# Nanobody substitutions against an actinomycete CdiI C-terminal domain-containing protein

Target, the CdiI C-terminal domain-containing protein from Actinomycetes: MDLSYWSIEEYERSWRDSLQVIFEGEERDSCLVASITDPEVSNFIFCWPLYRRGGDVIIQNSIIFLDELERGFNPLEPWSSVRPRLTVDEDGNSISEWRTSASAVRVFLGGC

Starting nanobody (VHH): EVQLVESGGGLVQAGGSLRLSCVASGITSGLIFMAWYRQPPGNERDWVATILGSNTLYADSVKGRFTVSRDNAKNTLYLQMNSLEPEDTATYYCWDLQNEIWGQGTLVTVSS

A model of the two together, with the target as the first chain:
């Protein structure tokens, strides 16, 4: 976790906001920003995408490449930059992911 | 088939330190999404800390005093507790998001 751009408090606020998105409906995509540096000097952000499908949440590990975004990155709404869930990448390799329940996610991050 | 076993709890004087362990058995994952909770006597479970990959989050009440670490070779999650206060008295539980299980708990009593 890089602290040169966001403070610990900013990461925690962002995670709380991103989790609220997951609980707004049963078909929601969000992400937890794992590490962010100044977008003017870095081209990428590390994140954990969260894909809610009914009572399930699928979690992946991903990189957002800023130069591939059509409208730029909004630090206040990082879920706007998460791509649709894929299970196979461009090279045909399986994408690692973990499946759990929405209720377990609530317990896991309930303090945030 | 997956089990979490906490240990390292006990009686300690205020200002003292303890290190709790959470050993996972039957798991082939890397303890990627884990949390510590505590339940003070007669109260609800409170969030303490979370590991999300290489990131760690802490409740405000324990920041700067508690440290979470992980040893994947031993399938063990640790909670190092320093500068303990009577308000830290609780049964401490680890939680595994991927398997949606709690450990059995380990009691920490901090005397004044």
């Amino acid at each position: 976790m890089d602290l040169s751009y966001w403070s610990i408090e900013e990461y925690e606020r962002s995670w709380r906001d991103s989790l609220q998105v997951i609980f707004e409906g049963e078909e929601r995509d969000s992400c937890l920003v794992a590490s962010i540096t100044d977008p003017e000097v870095s081209n990428f952000i590390f994140c954990w995408p969260l894909y809610r499908r009914g009572g399930d949440v699928i979690i992946q590990n991903s990189i957002i490449f800023l130069d591939e975004l059509e409208r730029g990155f909004n630090p206040l709404e990082p879920w706007s930059s998460v791509r649709p869930r894929l299970t196979v990448d461009e090279d045909g390799n399986s994408i690692s992911e973990w499946r759990t329940s929405a209720s377990a996610v609530r317990v896991f991050l309930g303090g945030c | 088939e997956v089990q979490l076993v906490e240990s390292g709890g006990g009686l300690v004087q205020a200002g003292g330190s303890l290190r709790l362990s959470c050993v996972a058995s039957g798991i082939t994952s890397g303890l990627i999404f884990m949390a510590w909770y505590r339940q003070p006597p007669g109260n609800e479970r409170d969030w303490v800390a979370t590991i999300l990959g290489s990131n760690t989050l802490y409740a405000d009440s324990v920041k700067g005093r508690f440290t979470v670490s992980r040893d994947n070779a031993k399938n063990t999650l640790y909670l190092q507790m320093n500068s303990l206060e009577p308000e830290d008295t609780a049964t401490y539980y680890c939680w595994d998001l991927q398997n949606e299980i709690w450990g059995q708990g380990t009691l920490v009593t901090v005397s004044s």

The site on the target combines helical residues, including E12, W15 and A104 to L109, strand residues, including A34, W48 and W98 to S101, and both chain ends. Numbering is sequential along each chain rather than by an antibody scheme.

Every structure and binding outcome described here is computed, not measured. Each mutant is compared with its parent, the best design up to that point. The starting nanobody has no reliably predicted binding mode.

## 1. N55R

N55R, in CDR2, scores below the parent and is dropped. Neither the asparagine nor the longer, positively charged arginine yields a dependable model of the complex, so contacts cannot explain the difference.

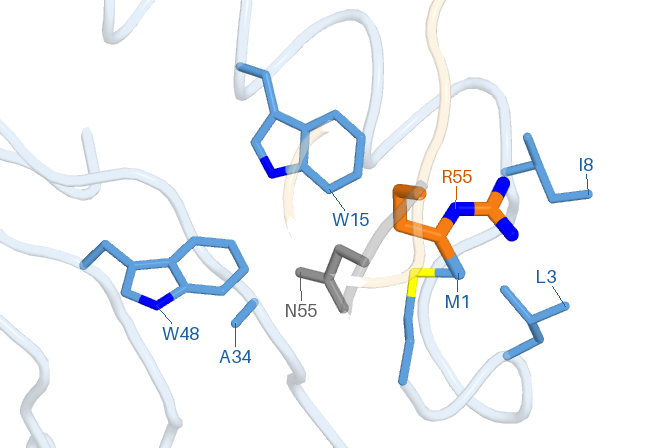
N55R near target M1, I8 and W15, with the old side chain gray, the new one orange and target residues blue. Each close-up shows one of several predicted models, with close polar atoms joined by dashes; the text counts only contacts that most of the models share.

## 2. Q98R

The CDR3 substitution Q98R is predicted to stabilize the complex. The nanobody now docks in a defined orientation, with R98 against target W48. Arginine's long stem and flat, charged tip both suit aromatic rings, which may help it settle. This mutant becomes the parent.

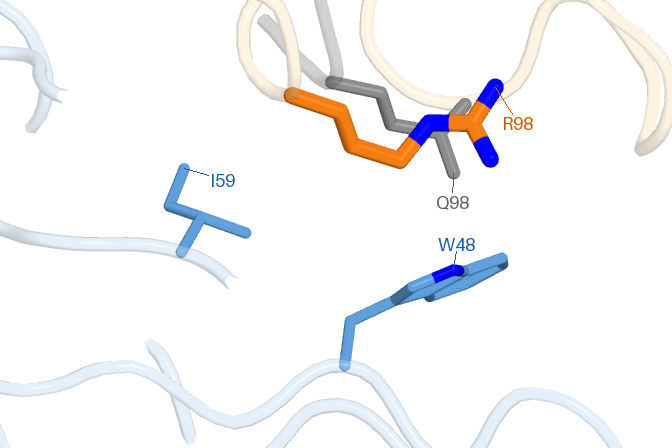
Q98R with target W48 and I59, the old binder superposed on the new pose.

## 3. N99L

With N99L in CDR3, the nanobody is predicted to bind much more weakly. The parent's asparagine lies against target W98 and hydrogen-bonds to it. Leucine is similar in size but lacks a polar group, and losing that bond may be why the docking becomes uncertain. N99 stays.

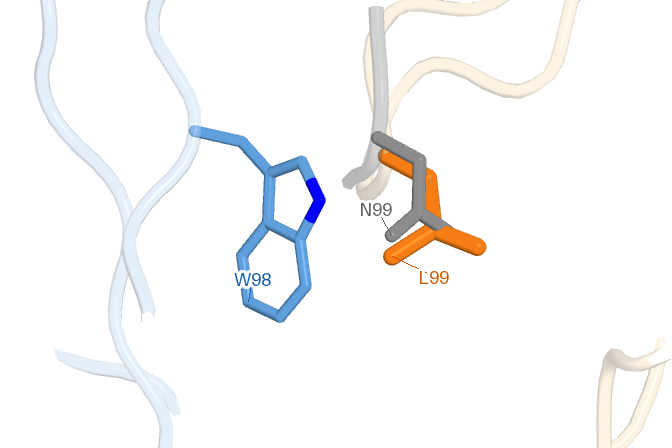
N99L with target W98, superposed on the parent's pose.

## 4. L57M

L57M, in CDR2, scores far below the parent and is set aside. The leucine rests on target L109, whereas the mutant cannot be placed reliably. Both side chains are hydrophobic, so branched leucine may simply fit this parent's pose better than flexible methionine.

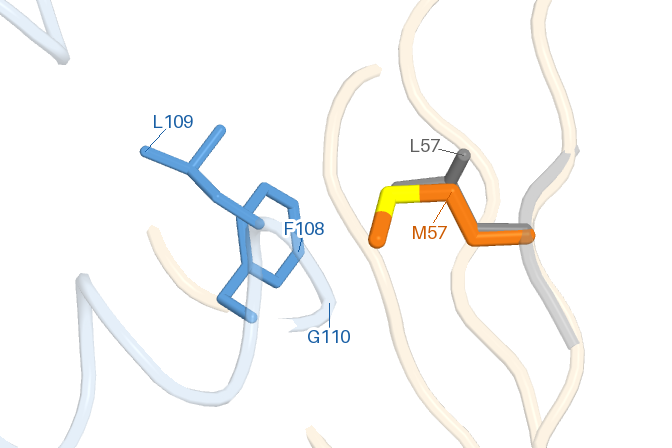
L57M with target F108, L109 and G110, superposed on the parent's pose.

## 5. N55V

The nanobody carrying N55V in CDR2 is predicted to bind much more tightly. Asparagine's hydrogen bond to target E12 gives way to valine packing against target M1, E12 and W15, and binder F33 and L97 gain contact with target W98. A compact nonpolar group appears to suit this patch and may help seat the other loops. V55 is carried forward.

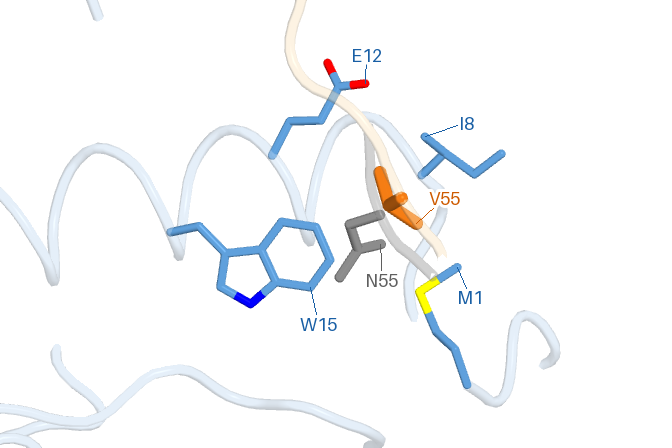
N55V with target M1, I8, E12 and W15, the old binder superposed on the new pose.

## 6. G53N

G53N, also in CDR2, scores above the parent and is retained. Glycine only grazes target W48, while asparagine lies against it, and binder E100 picks up contact with target T100. The added side chain probably fills space that glycine leaves empty.

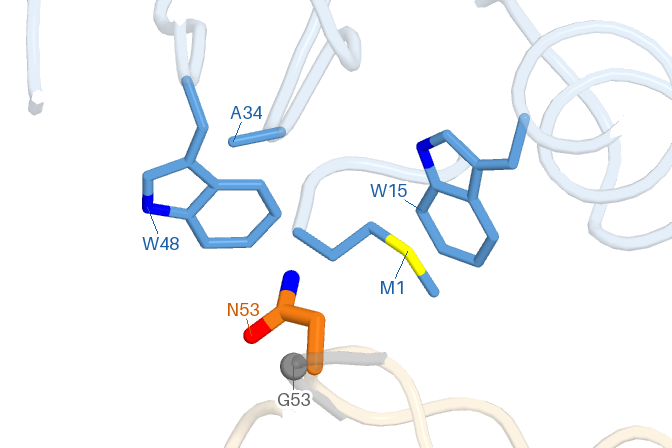
G53N with target M1, W15, A34 and W48.

## 7. F33L

In CDR1, F33L is predicted to destabilize the complex severely. The phenylalanine meets an aromatic cluster of target W48, W98 and F108, but with leucine no dependable pose emerges. The smaller, nonplanar side chain probably cannot span these rings, and F33 is kept.

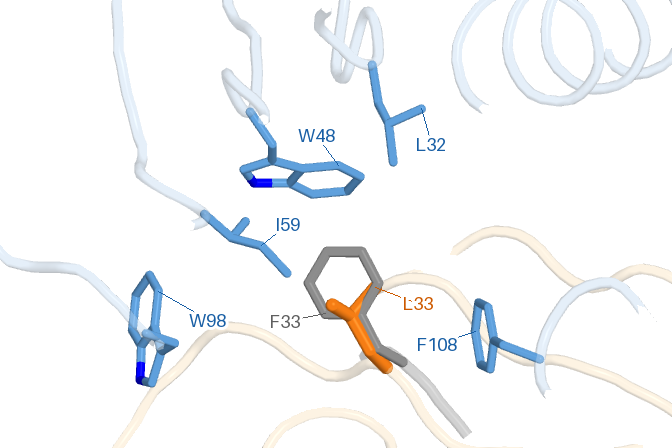
F33L with target W48, W98 and F108.

## 8. V55M

V55M, in CDR2, scores below the parent. In the current model valine contacts target M1, I8, E12 and W15, of which methionine keeps only M1 and W15. Binder W95 also loses target F108, although binder E100 gains a hydrogen bond to target T100. The longer chain seems a poorer fit, so valine remains.

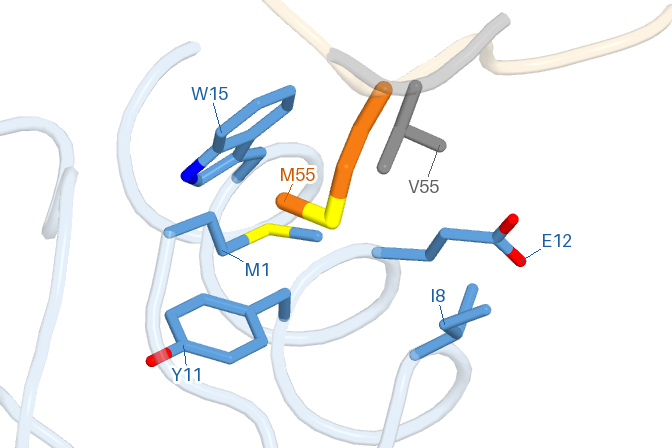
V55M with target M1, I8, E12 and W15.

## 9. V55G

Much weaker binding is predicted for V55G, which is discarded. Of valine's partners, the CDR2 glycine only brushes target W15, and binder L97 loses target W98. Binder S54 moves against target M1 and binder E100 trades packing on target T100 for a hydrogen bond, apparently without compensating. Together, the position 55 mutants suggest a need for compact hydrophobic bulk.

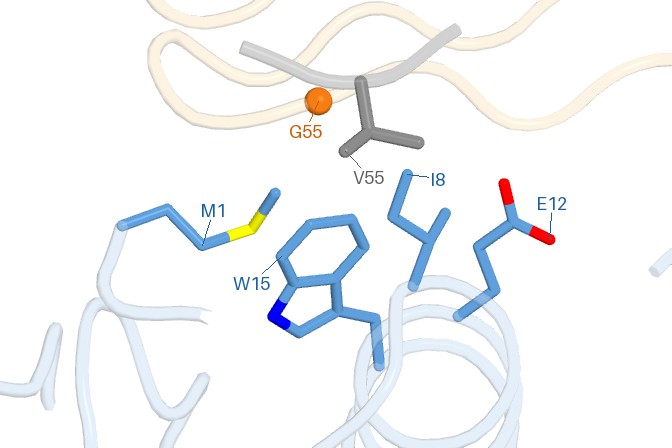
V55G with target M1, I8, E12 and W15.

## 10. S54T

The CDR2 mutant S54T scores about level with the parent, which is kept. Serine and threonine both make only glancing contact with target M1, so the extra methyl group probably has little to act on.

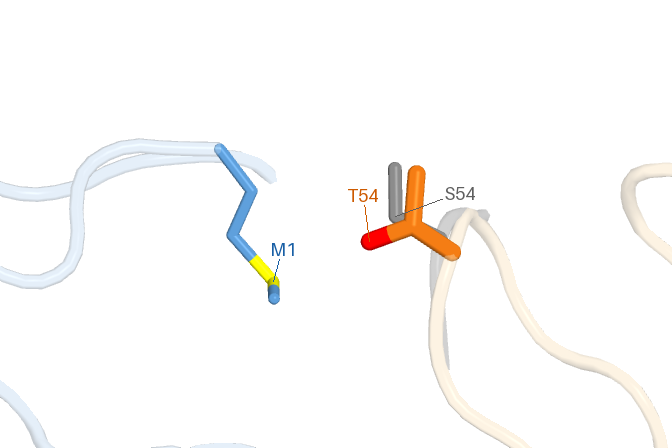
S54T with target M1.

## 11. R98F

R98F, in CDR3, is predicted to destabilize the complex greatly and is not adopted. Binder R98 now lies on target W98. Phenylalanine keeps that contact and adds target I59, and binder E100 gains a hydrogen bond to target T100. However, binder F33 and L97 both lose target W98, suggesting that the rigid ring improves its own packing at its neighbors' expense.

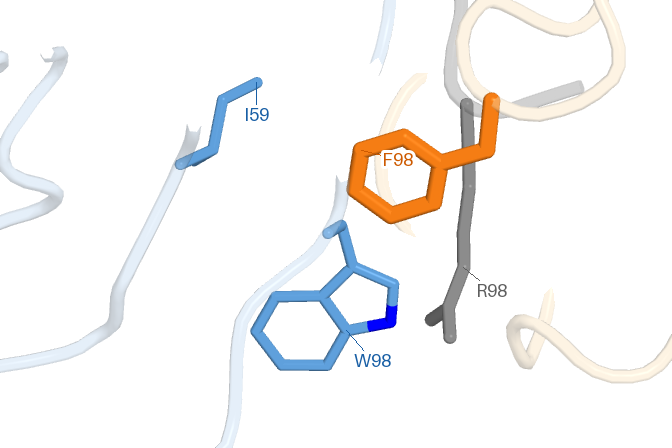
R98F with target I59 and W98.

## 12. I32L, S54D and L57M

Combining I32L in CDR1 with S54D and L57M in CDR2 gives a mutant that scores above the parent, and all three are carried forward. L32 has less contact with target W48 than isoleucine did, and D54 remains marginal to target M1. M57, like the leucine it replaces, meets target E12 and C112. Binder N53 gains a hydrogen bond to the backbone of target A34, which may contribute, but no single substitution can be credited.

L57M scores poorly in mutant 4, where the parent's leucine faces target L109 instead. Its effect may therefore depend on the pose or the accompanying substitutions.

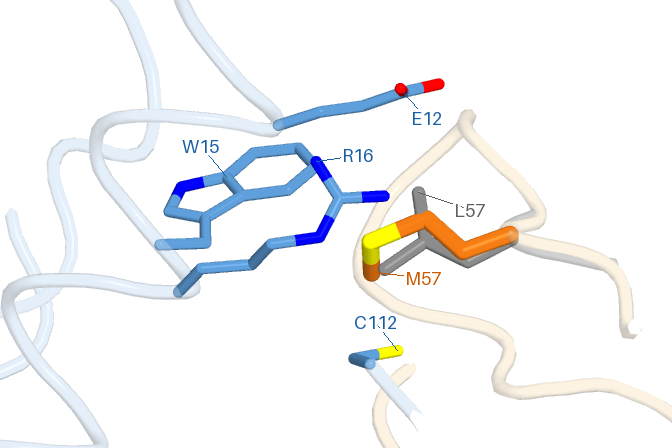
L57M with target E12, W15, R16 and C112.

## 13. F33L, I51L and L97Y

The combination of F33L (CDR1), I51L (CDR2) and L97Y (CDR3) scores far below the parent and is dropped. No reliable docking remains. In the parent, F33 meets the aromatic cluster, I51 skims target F108, and L97 nestles among target W98, T100, A104, V105 and F108. F33L is unfavorable alone in mutant 7, but the three effects cannot be separated here.

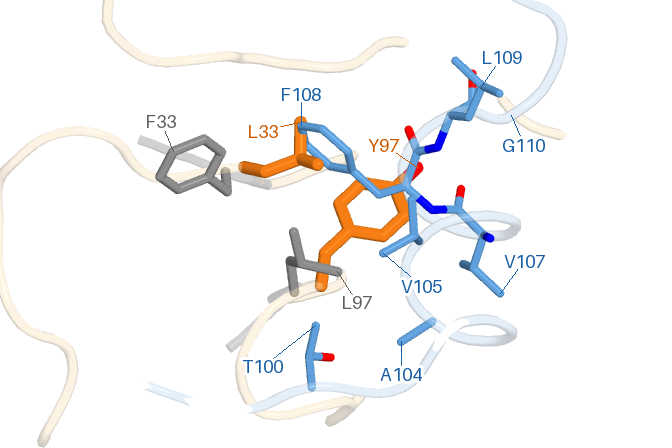
L97Y and F33L with target T100, A104, V105 and F108, superposed on the parent's pose.

## 14. L97A

L97A is predicted to make binding far weaker. Besides filling a largely hydrophobic pocket, this CDR3 leucine hydrogen-bonds through its backbone to target T100. Alanine could still form that bond, yet the pose becomes uncertain, which points to the lost side-chain packing. Leucine is retained.

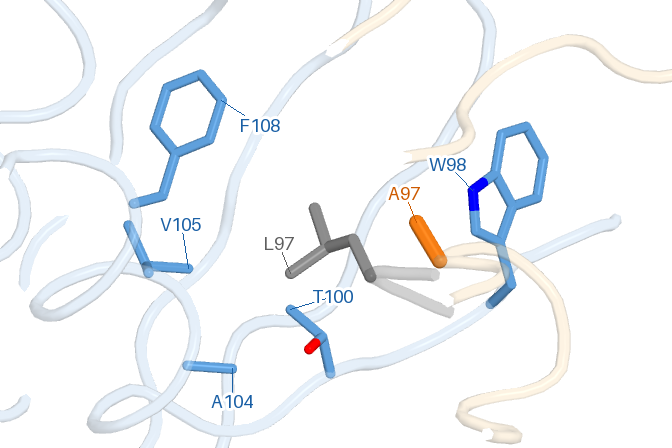
L97A with target W98, T100, A104, V105 and F108.

## 15. W95I

Substituting W95I in CDR3 yields a mutant that scores far below the parent. Tryptophan covers target A104, V107 and F108 along the helix, whereas the isoleucine mutant finds no well-defined placement. Isoleucine is hydrophobic but probably too small to replace the broad indole ring, so W95 stays.

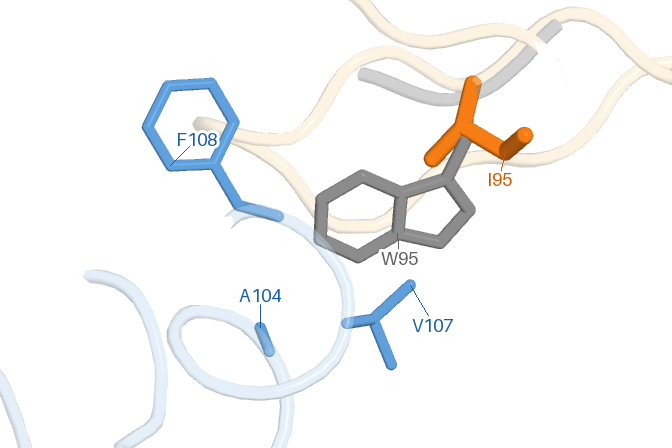
W95I with target A104, V107 and F108, superposed on the parent's pose.

## 16. E100D

E100D, in CDR3, is predicted to destabilize the complex strongly and is rejected. Glutamate lies against target T100 and A104 and hydrogen-bonds to both the side chain and backbone of target S101. Aspartate, equally charged but one methylene shorter, scarcely reaches them. Binder F33, N53 and M57 also lose target W98, W15 and C112, respectively, while M57 gains target L109. Side-chain length thus seems to matter for seating the whole nanobody.

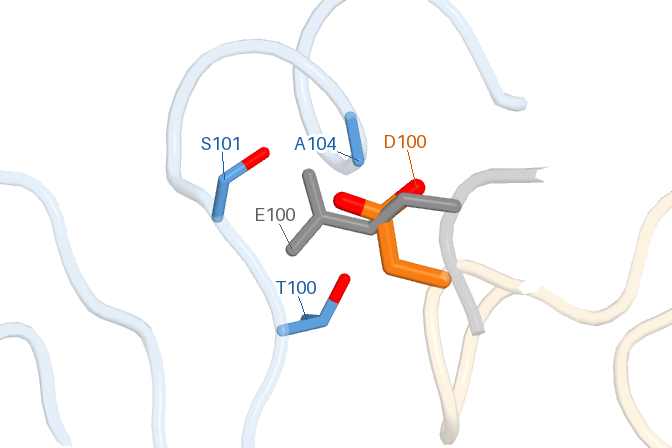
E100D with target T100, S101 and A104.

## 17. L97E

With L97E in CDR3, predicted binding is much weaker, and the parent stands. The mutant has no trustworthy pose. Glutamate would put a carboxylate where leucine meets target W98, V105 and F108, probably shedding water without finding a compensating charge.

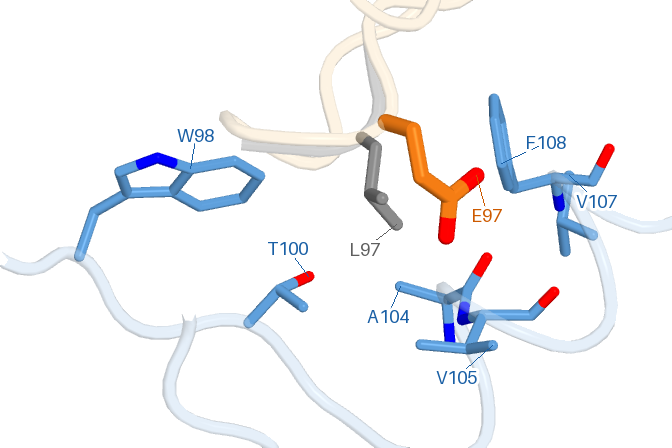
L97E with target W98, V105 and F108, superposed on the parent's pose.

## 18. L97Y

On its own, L97Y scores far below the parent and is not kept. Leucine's packing gives way to an uncertain pose, perhaps because tyrosine is too long and rigid for the pocket. This CDR3 substitution alone could account for the result of mutant 13, leaving the effect of I51L unknown.

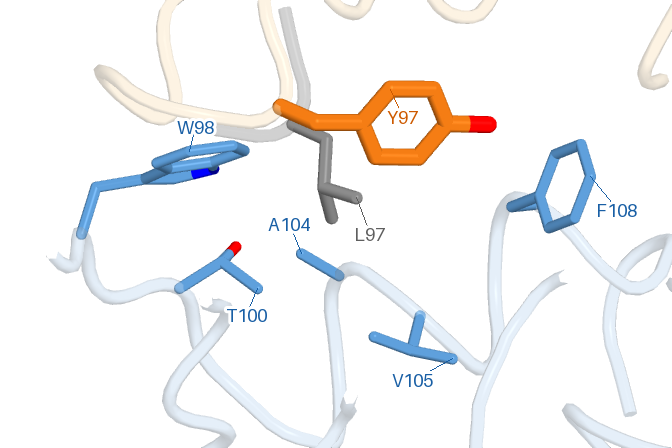
L97Y with target W98, T100, A104, V105 and F108.

## 19. L97P

L97P is predicted to destabilize the complex markedly and is discarded. The docking again becomes unreliable. Proline lacks leucine's reach, constrains the CDR3 backbone and has no amide hydrogen, so it may disturb both the packing and the backbone hydrogen bond to target T100.

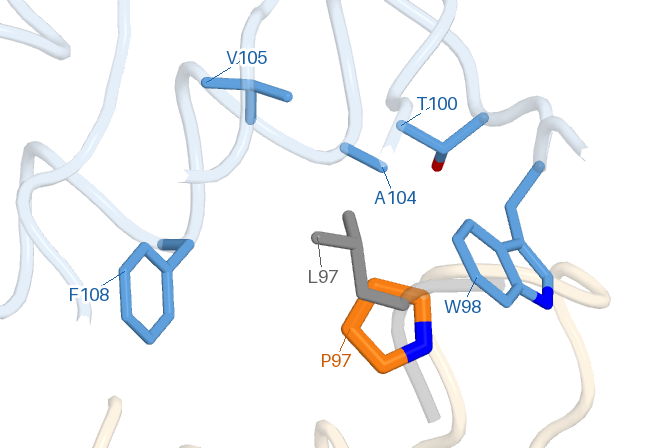
L97P with target W98, T100, A104, V105 and F108.

## The best design and what the predictions favor

Mutant 12 is the best overall, carrying I32L, G53N, S54D, N55V, L57M and Q98R. It scores far above the starting nanobody and has a confidently predicted interface.

Final sequence: EVQLVESGGGLVQAGGSLRLSCVASGITSGLLFMAWYRQPPGNERDWVATILNDVTMYADSVKGRFTVSRDNAKNTLYLQMNSLEPEDTATYYCWDLRNEIWGQGTLVTVSS

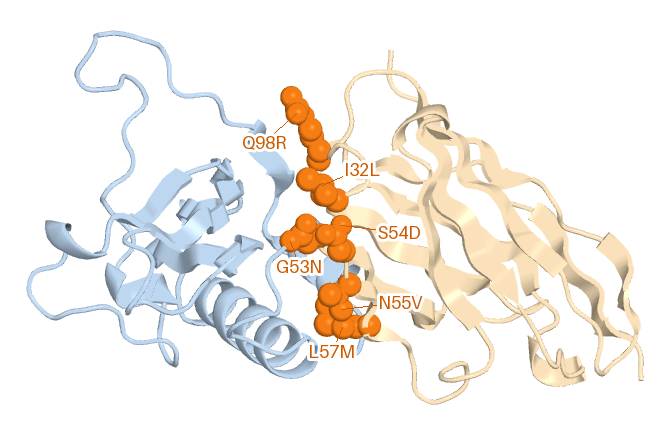
The final complex, with the target pale blue, the binder pale orange and side chains that differ from the start as orange spheres.

The predictions favor closely fitted hydrophobic coverage around target F108. This means an aromatic ring at binder position 33 against target W48, W98 and F108, a broad tryptophan at 95 on the helix, and leucine at 97 in the adjoining pocket. Binder L52 and framework residues Y37, W47, T50 and W102 extend the modelled interface, with Y37 and T50 hydrogen-bonding to the target backbone, though none is tested by substitution.

Around target W15, the models prefer compact valine at binder position 55 and asparagine over glycine at 53. In CDR3 they favor arginine at 98 and a glutamate at 100 long enough to reach target S101, along with asparagine over leucine at 99 in an early parent. Position 54 appears tolerant, and the preference at 57 seems to depend on context.

The predictions argue against shrinking binder F33, W95 or E100, placing arginine, methionine or glycine at 55, or putting phenylalanine at 98. At 97, the smaller, charged, aromatic and cyclic replacements tried all score far below leucine.